Editing a minibinder against the homoprotocatechuate degradative operon repressor

The target is the homoprotocatechuate degradative operon repressor from Enterobacteriaceae.

Target sequence: MHDSLTIALLQAREAAMTYFRPIVKSHNLTDQQWRIVRILADSPSMDFHDLAFRTCILRPSLTGILTRMERDGLVLRLKPVNDQRKLYVMLTEQGQTLYARARRR

Starting binder sequence: MSEAERQRILRILANAMNAVRDSKDDTRRQIAETGSAARLKRLKRLLKQLKYIGEELQKIYNMVA

Folding the sequences together gives this model.
Amino acid sequence: MHDSLTIALLQAREAAMTYFRPIVKSHNLTDQQWRIVRILADSPSMDFHDLAFRTCILRPSLTGILTRMERDGLVLRLKPVNDQRKLYVMLTEQGQTLYARARRR
Amino acid sequence: MSEAERQRILRILANAMNAVRDSKDDTRRQIAETGSAARLKRLKRLLKQLKYIGEELQKIYNMVA
């Protein structure tokens, strides 16, 4: 018999956090930064709105987090020349390397 | 991390994947039954969210395994 969906998801979140905790600490990342890295690793670039939705991070907070990650060389933010209303986010080579290392251990 | 701890994490993840699968099936049944355009739109949004959650659970399961 399965737990209710809500309870099952809560338990899964805690189990996943237990698994990721050493990785997060060893790379000096916050949980939110790790979420950003994981999600961007699966998509070459992502619109800012989509990233906020997928990471479950409020847009004002996401802006600050991305600024710190860009300063640390993990992400880039790009505005297309043709449409300045759009903002795309992508992992740098350093960010991709960090994800690959963390995925293995 | 001990093998016992790994197996516990995998069991918890598998249970959640099963619960998501069941919820997707139920959502699909409700989509087939509704005549309301507004309810249909909400159900399709829910199904999309459940599919995303299931994909994420699978990725994490594969990382732990």

All structures and binding outcomes here are computer predictions, not measurements.

Design 1. The edit R21→L, in the binder's first helix, is predicted to bind about as well as the starting design, our running best. Neither arginine nor leucine keeps a contact with the target, which probably explains why the charge can go unnoticed. The edit is not kept.

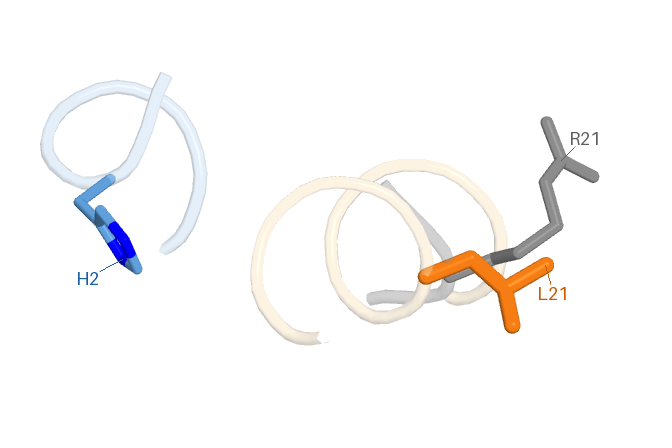
R21→L near target H2, with the old side chain in gray, the new one in orange and target residues in blue. These views use one predicted model apiece and draw its polar contacts as dashes; the text counts only contacts that most of the models share.

Design 2. The modelled grip of the D22→E/E56→F variant loosens sharply. Binder D22, in the first helix, has no lasting contact, whereas E56, in the second, forms a salt bridge with target R38 while lying near the like charge of target D42. The variant cannot be placed reliably. Losing the bridge is the likelier cause, though the two edits are not separated.

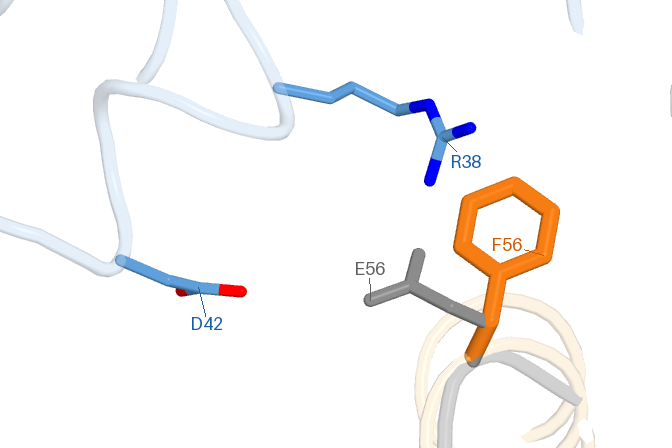
E56→F laid onto the earlier design's pose, with target R38 and D42.

Design 3. For I9→S/L50→V, the direction of predicted binding is downward. Binder I9 rests against target A15, which serine hardly reaches, and valine gives up the faint contact that binder L50 makes with target L5. Each helix loses some nonpolar surface, so either edit could be responsible.

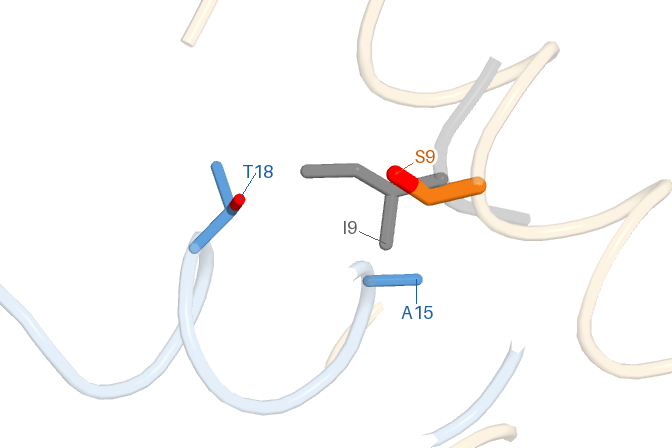
I9→S beside target A15 and T18.

Design 4. M1→V comes up as probably looser than the running best in the prediction. Both side chains, in the binder's N-terminal loop, lie against target Y19, so the contacts alone do not explain the drop.

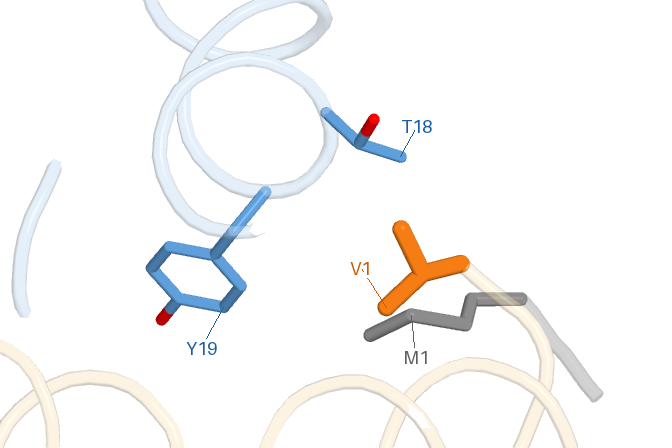
Binder M1→V beside target T18 and Y19.

Design 5. With L57→M, the computed grip neither tightens nor loosens. From the second helix, leucine and methionine both just graze target L9 and A12. One nonpolar side chain seems to stand in for the other, and leucine stays.

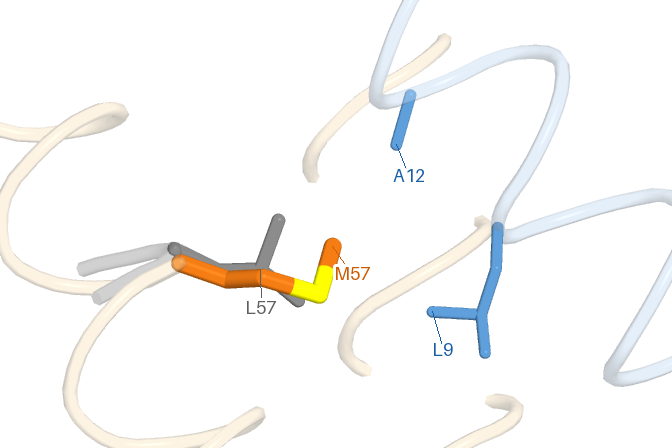
L57→M with target L9 and A12.

Design 6. K59→L moves predicted binding in neither direction. The second helix loses its salt bridge to target D42, while binder I12 picks up target A12 and binder Q49 and Y52 settle against target F53. Either the bridge is worth little or the new packing offsets its loss. The edit is not carried forward.

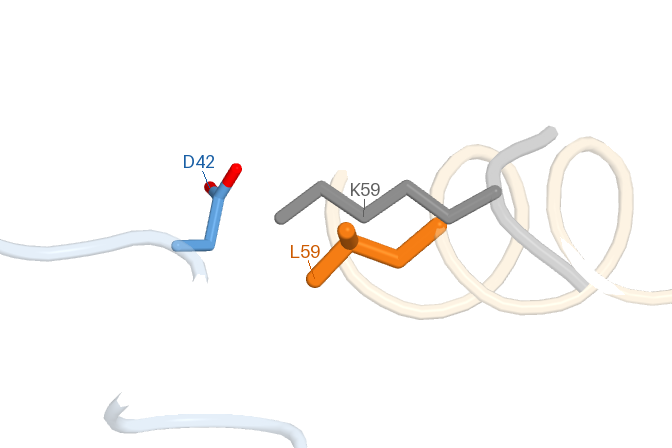
K59→L opposite target D42.

Design 7. D22→H is predicted to be indistinguishable from the running best. Histidine brushes target M1 where aspartate has no regular partner, apparently too glancing a touch to matter. We still work from the starting design.

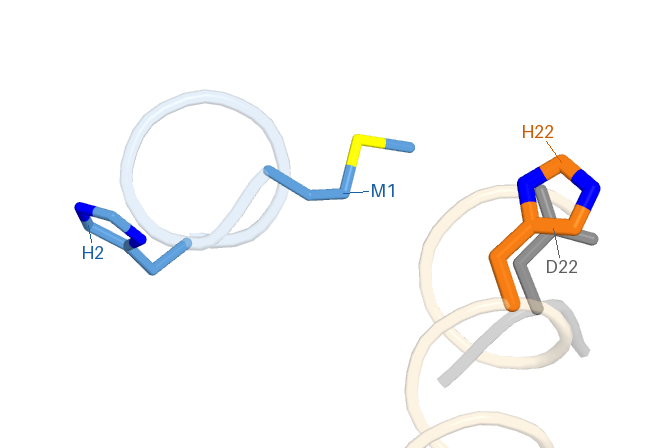
D22→H near target M1 and H2.

Design 8. The predicted grip of the Q49→R/V64→A variant tightens. Both edits lie in the second helix. Arginine lies against target F53, where glutamine had no steady partner, and its long chain and flat, charged end suit an aromatic ring. Alanine keeps valine's contact with target Y19 using less bulk. Neither edit can be credited alone, and both enter the running best.

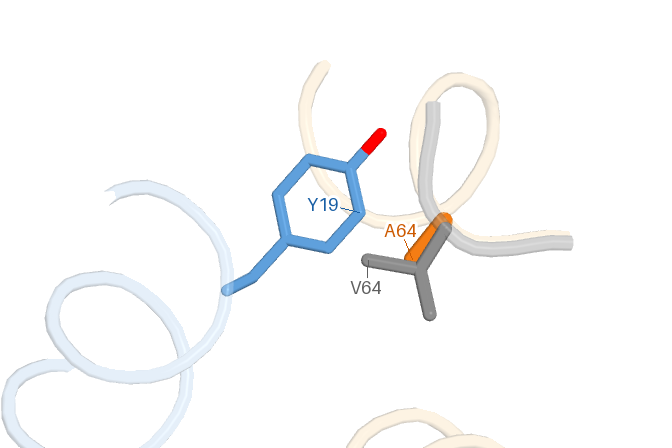
V64→A against target Y19.

Design 9. For A16→V, expected binding heads steeply downward. Binder A16, in the first helix, sits against target A8, and with valine no dependable arrangement emerges. Facing alanines let helices approach closely, so there is probably no room for a branched side chain.

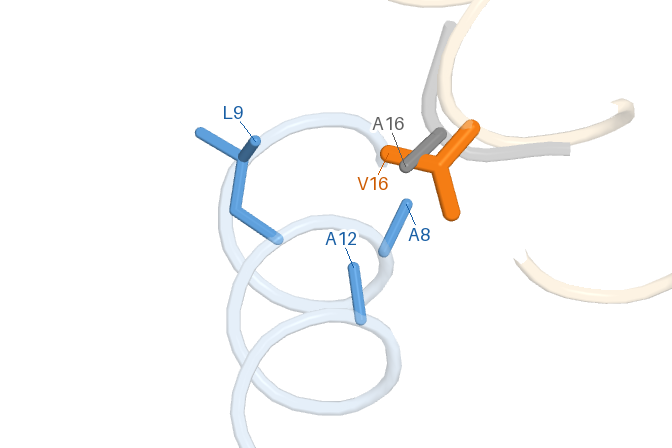
Binder A16→V with target A8, L9 and A12.

Design 10. Y52→Q/M63→V is predicted to be far looser than the running best. Binder Y52 lies on target R54 and hydrogen-bonds to its backbone. Binder M63 nestles among target Y19, F20, R38 and R103, with a backbone hydrogen bond to Y19. The variant has no trustworthy pose. Removing the ring or shortening the methionine could each plausibly undo the second helix's hold.

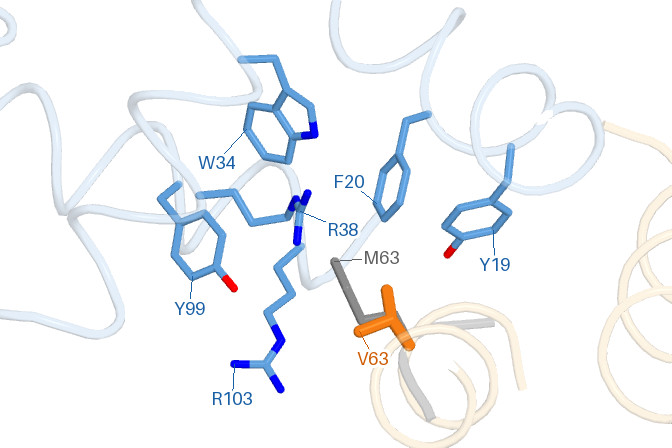
M63→V among target Y19, F20, W34, R38, Y99 and R103.

Design 11. The modelled grip of the R8→S variant is about unchanged. This first-helix position holds no steady contact with either side chain, so the arginine appears to contribute little. The running best stands.

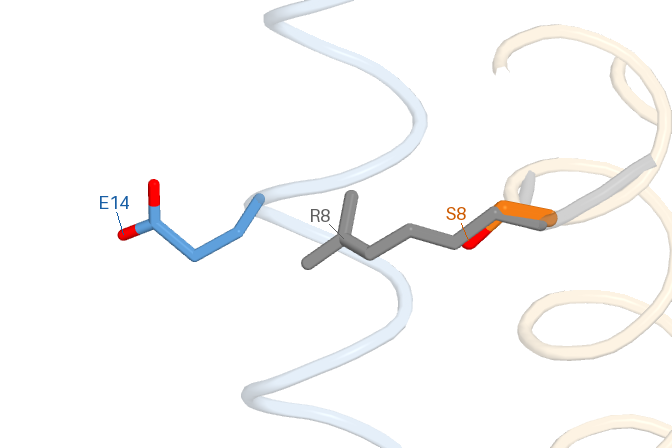
R8→S near target E14.

Design 12. A64→M sends predicted binding a long way down. Methionine still meets target Y19, as alanine does, but binder I9 loses its own contact with that ring. Valine and alanine are both accommodated at position 64, so the longer side chain may disturb how the two binder helices share the tyrosine.

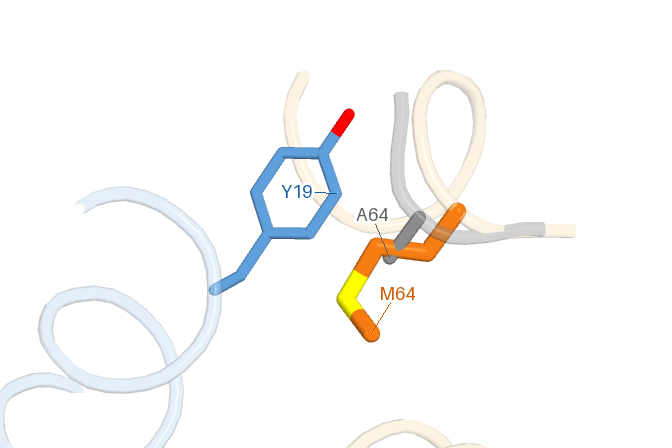
A64→M against target Y19.

Design 13. S23→M comes out much looser than the running best in the calculation. Binder S23, in the first helix, only skims target L5, yet methionine leaves the complex without a reliable placement. So light a contact hardly explains the loss, although the position may lack space for a long side chain.

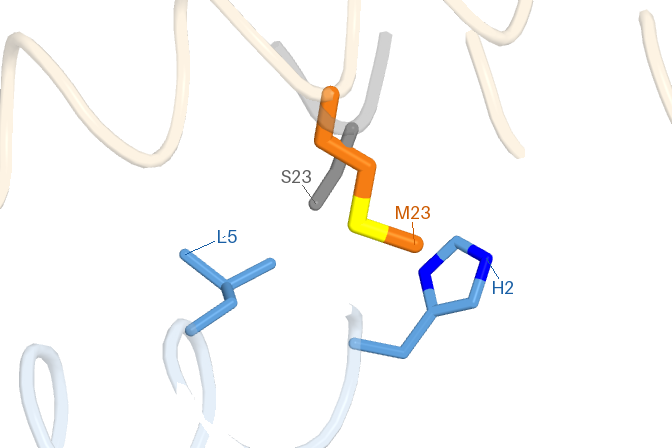
S23→M beside target H2 and L5.

Design 14. With I60→Q, the computed grip loosens greatly. Binder I60, in the second helix, presses against target A16, F20 and R38, and the glutamine variant finds no convincing fit. A polar amide probably pays to shed its water in this largely nonpolar site and gets little back.

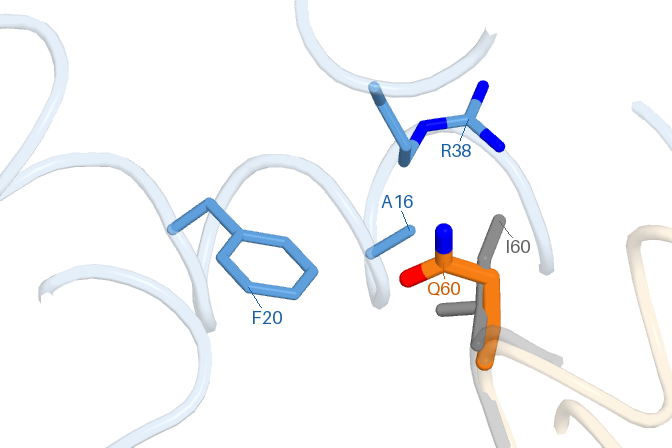
I60→Q with target A16, F20 and R38.

Design 15. For K59→S, the direction of predicted binding is upward. The salt bridge to target D42 goes, and serine has no lasting contact of its own. Binder K48 now meets target F53, and binder R49 hydrogen-bonds to that residue's backbone. Meanwhile binder Y52 loses its hydrogen bond to target R54, and binder M63 leaves target R38. Leucine also removed the bridge, in an earlier background, without a gain, so the benefit may lie in this resettling toward F53. S59 joins the running best.

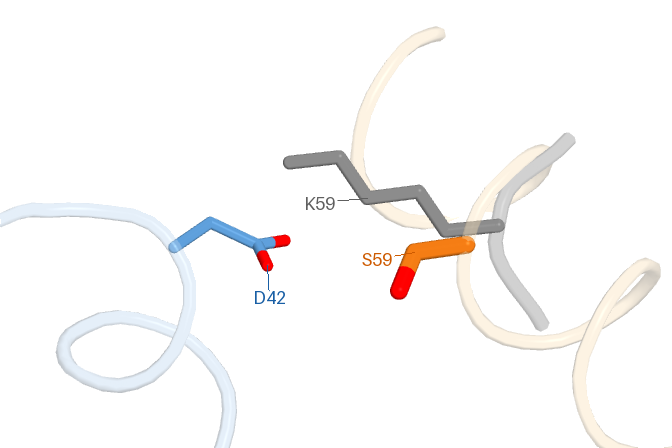
K59→S opposite target D42.

Design 16. E56→D is predicted to bind more tightly than the running best. Both acids form a salt bridge with target R38, so the contacts do not account for the gain. Aspartate is one methylene shorter and may hold the charge in place with less flexibility to lose. D56 is carried forward.

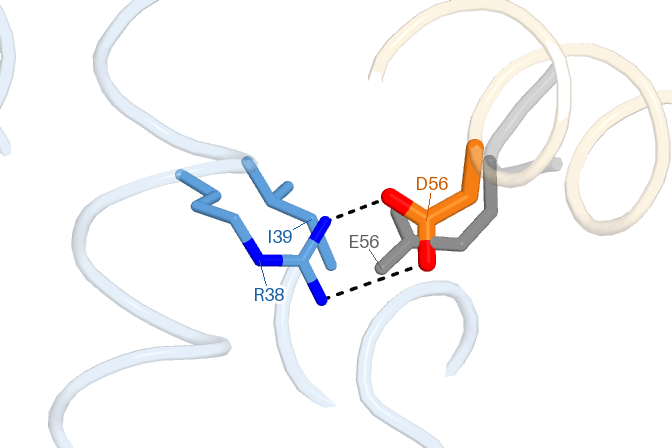
E56→D with target R38 and I39.

Design 17. The expected grip of the D56→L variant loosens drastically. Leucine cannot pair with the charge of target R38 and scarcely reaches it. Binder I9 gains target T18, but binder I12 leaves target A12, and binder R45 and K48 leave target F53. As with the earlier phenylalanine variant, the result suggests that this position needs an acid.

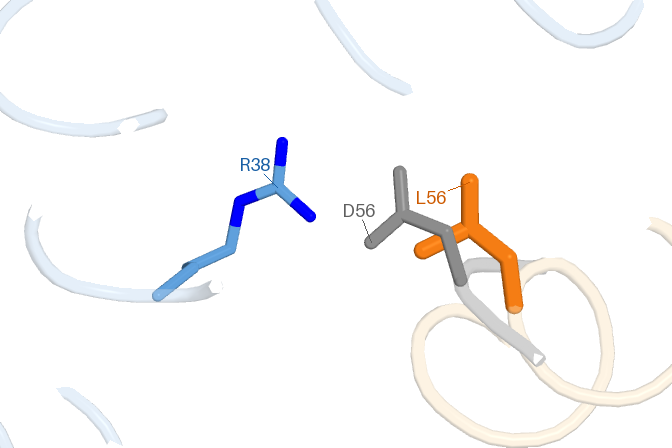
D56→L opposite target R38.

Design 18. Y52→D takes predicted binding sharply downward. The tyrosine covers target F53 and R54, while aspartate holds neither. Binder R45 and K48 also come off F53, and binder I12 off target A12. The broad ring probably supports the packing around it in a way a short acid cannot.

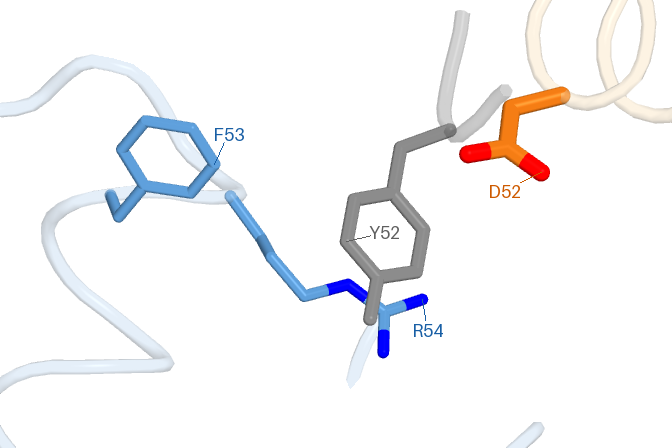
Y52→D beside target F53 and R54.

Design 19. K48→Q/R49→N is computed to be looser than the running best. Glutamine loses the lysine's contact with target F53. Asparagine still touches that residue but lacks arginine's hydrogen bond to its backbone, and binder R45 lets go as well. Long basic side chains seem to suit this patch, though the two edits cannot be weighed separately.

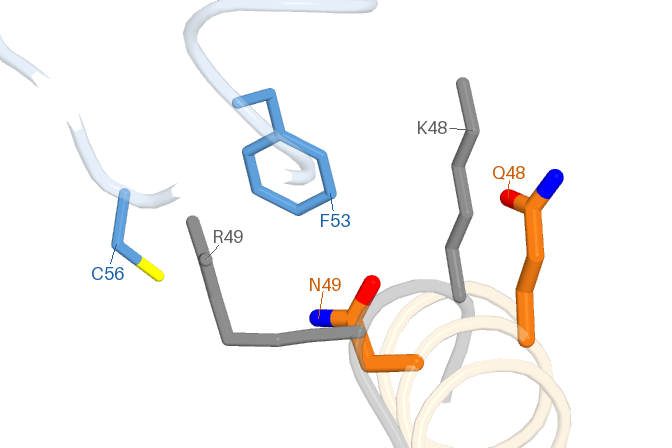
K48→Q/R49→N with target F53 and C56.

The best design overall carries Q49→R/E56→D/K59→S/V64→A. It is predicted to bind far better than the start, and its interface is modelled with confidence.

Final binder sequence: MSEAERQRILRILANAMNAVRDSKDDTRRQIAETGSAARLKRLKRLLKRLKYIGEDLQSIYNMAA

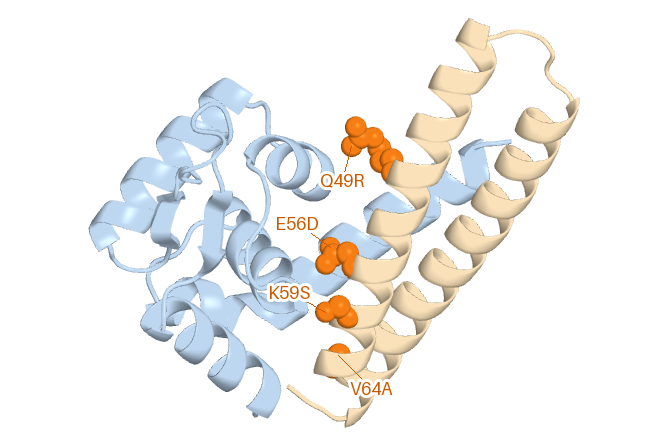
The whole final complex, with the target in pale blue, the binder in pale orange and the side chains that differ from the start as orange spheres.

Along the binder's first helix, the predictions favor a close-fitting nonpolar face: I9, I12, L13, A16 and A19 against the target stretch from L5 to Y19. Binder positions 16 and 23 do better small, and methionine is preferred to valine at position 1. Binder positions 8 and 21, which make no steady contact, tolerate the edits tried.

On the second helix, the predictions favor long basic side chains at 45, 48 and 49 and a tyrosine at 52, all gathered around target F53. They favor an acid at binder 56 to pair with target R38, aspartate over glutamate, and serine at binder 59 over a lysine bridged to target D42. Nonpolar binder I60 and M63 cover the patch around target F20, with a small residue at binder 64 beside target Y19. The binder changes to avoid are added bulk at 16, 23 or 64, a polar residue at 60, and loss of the ring at 52 or the negative charge at 56.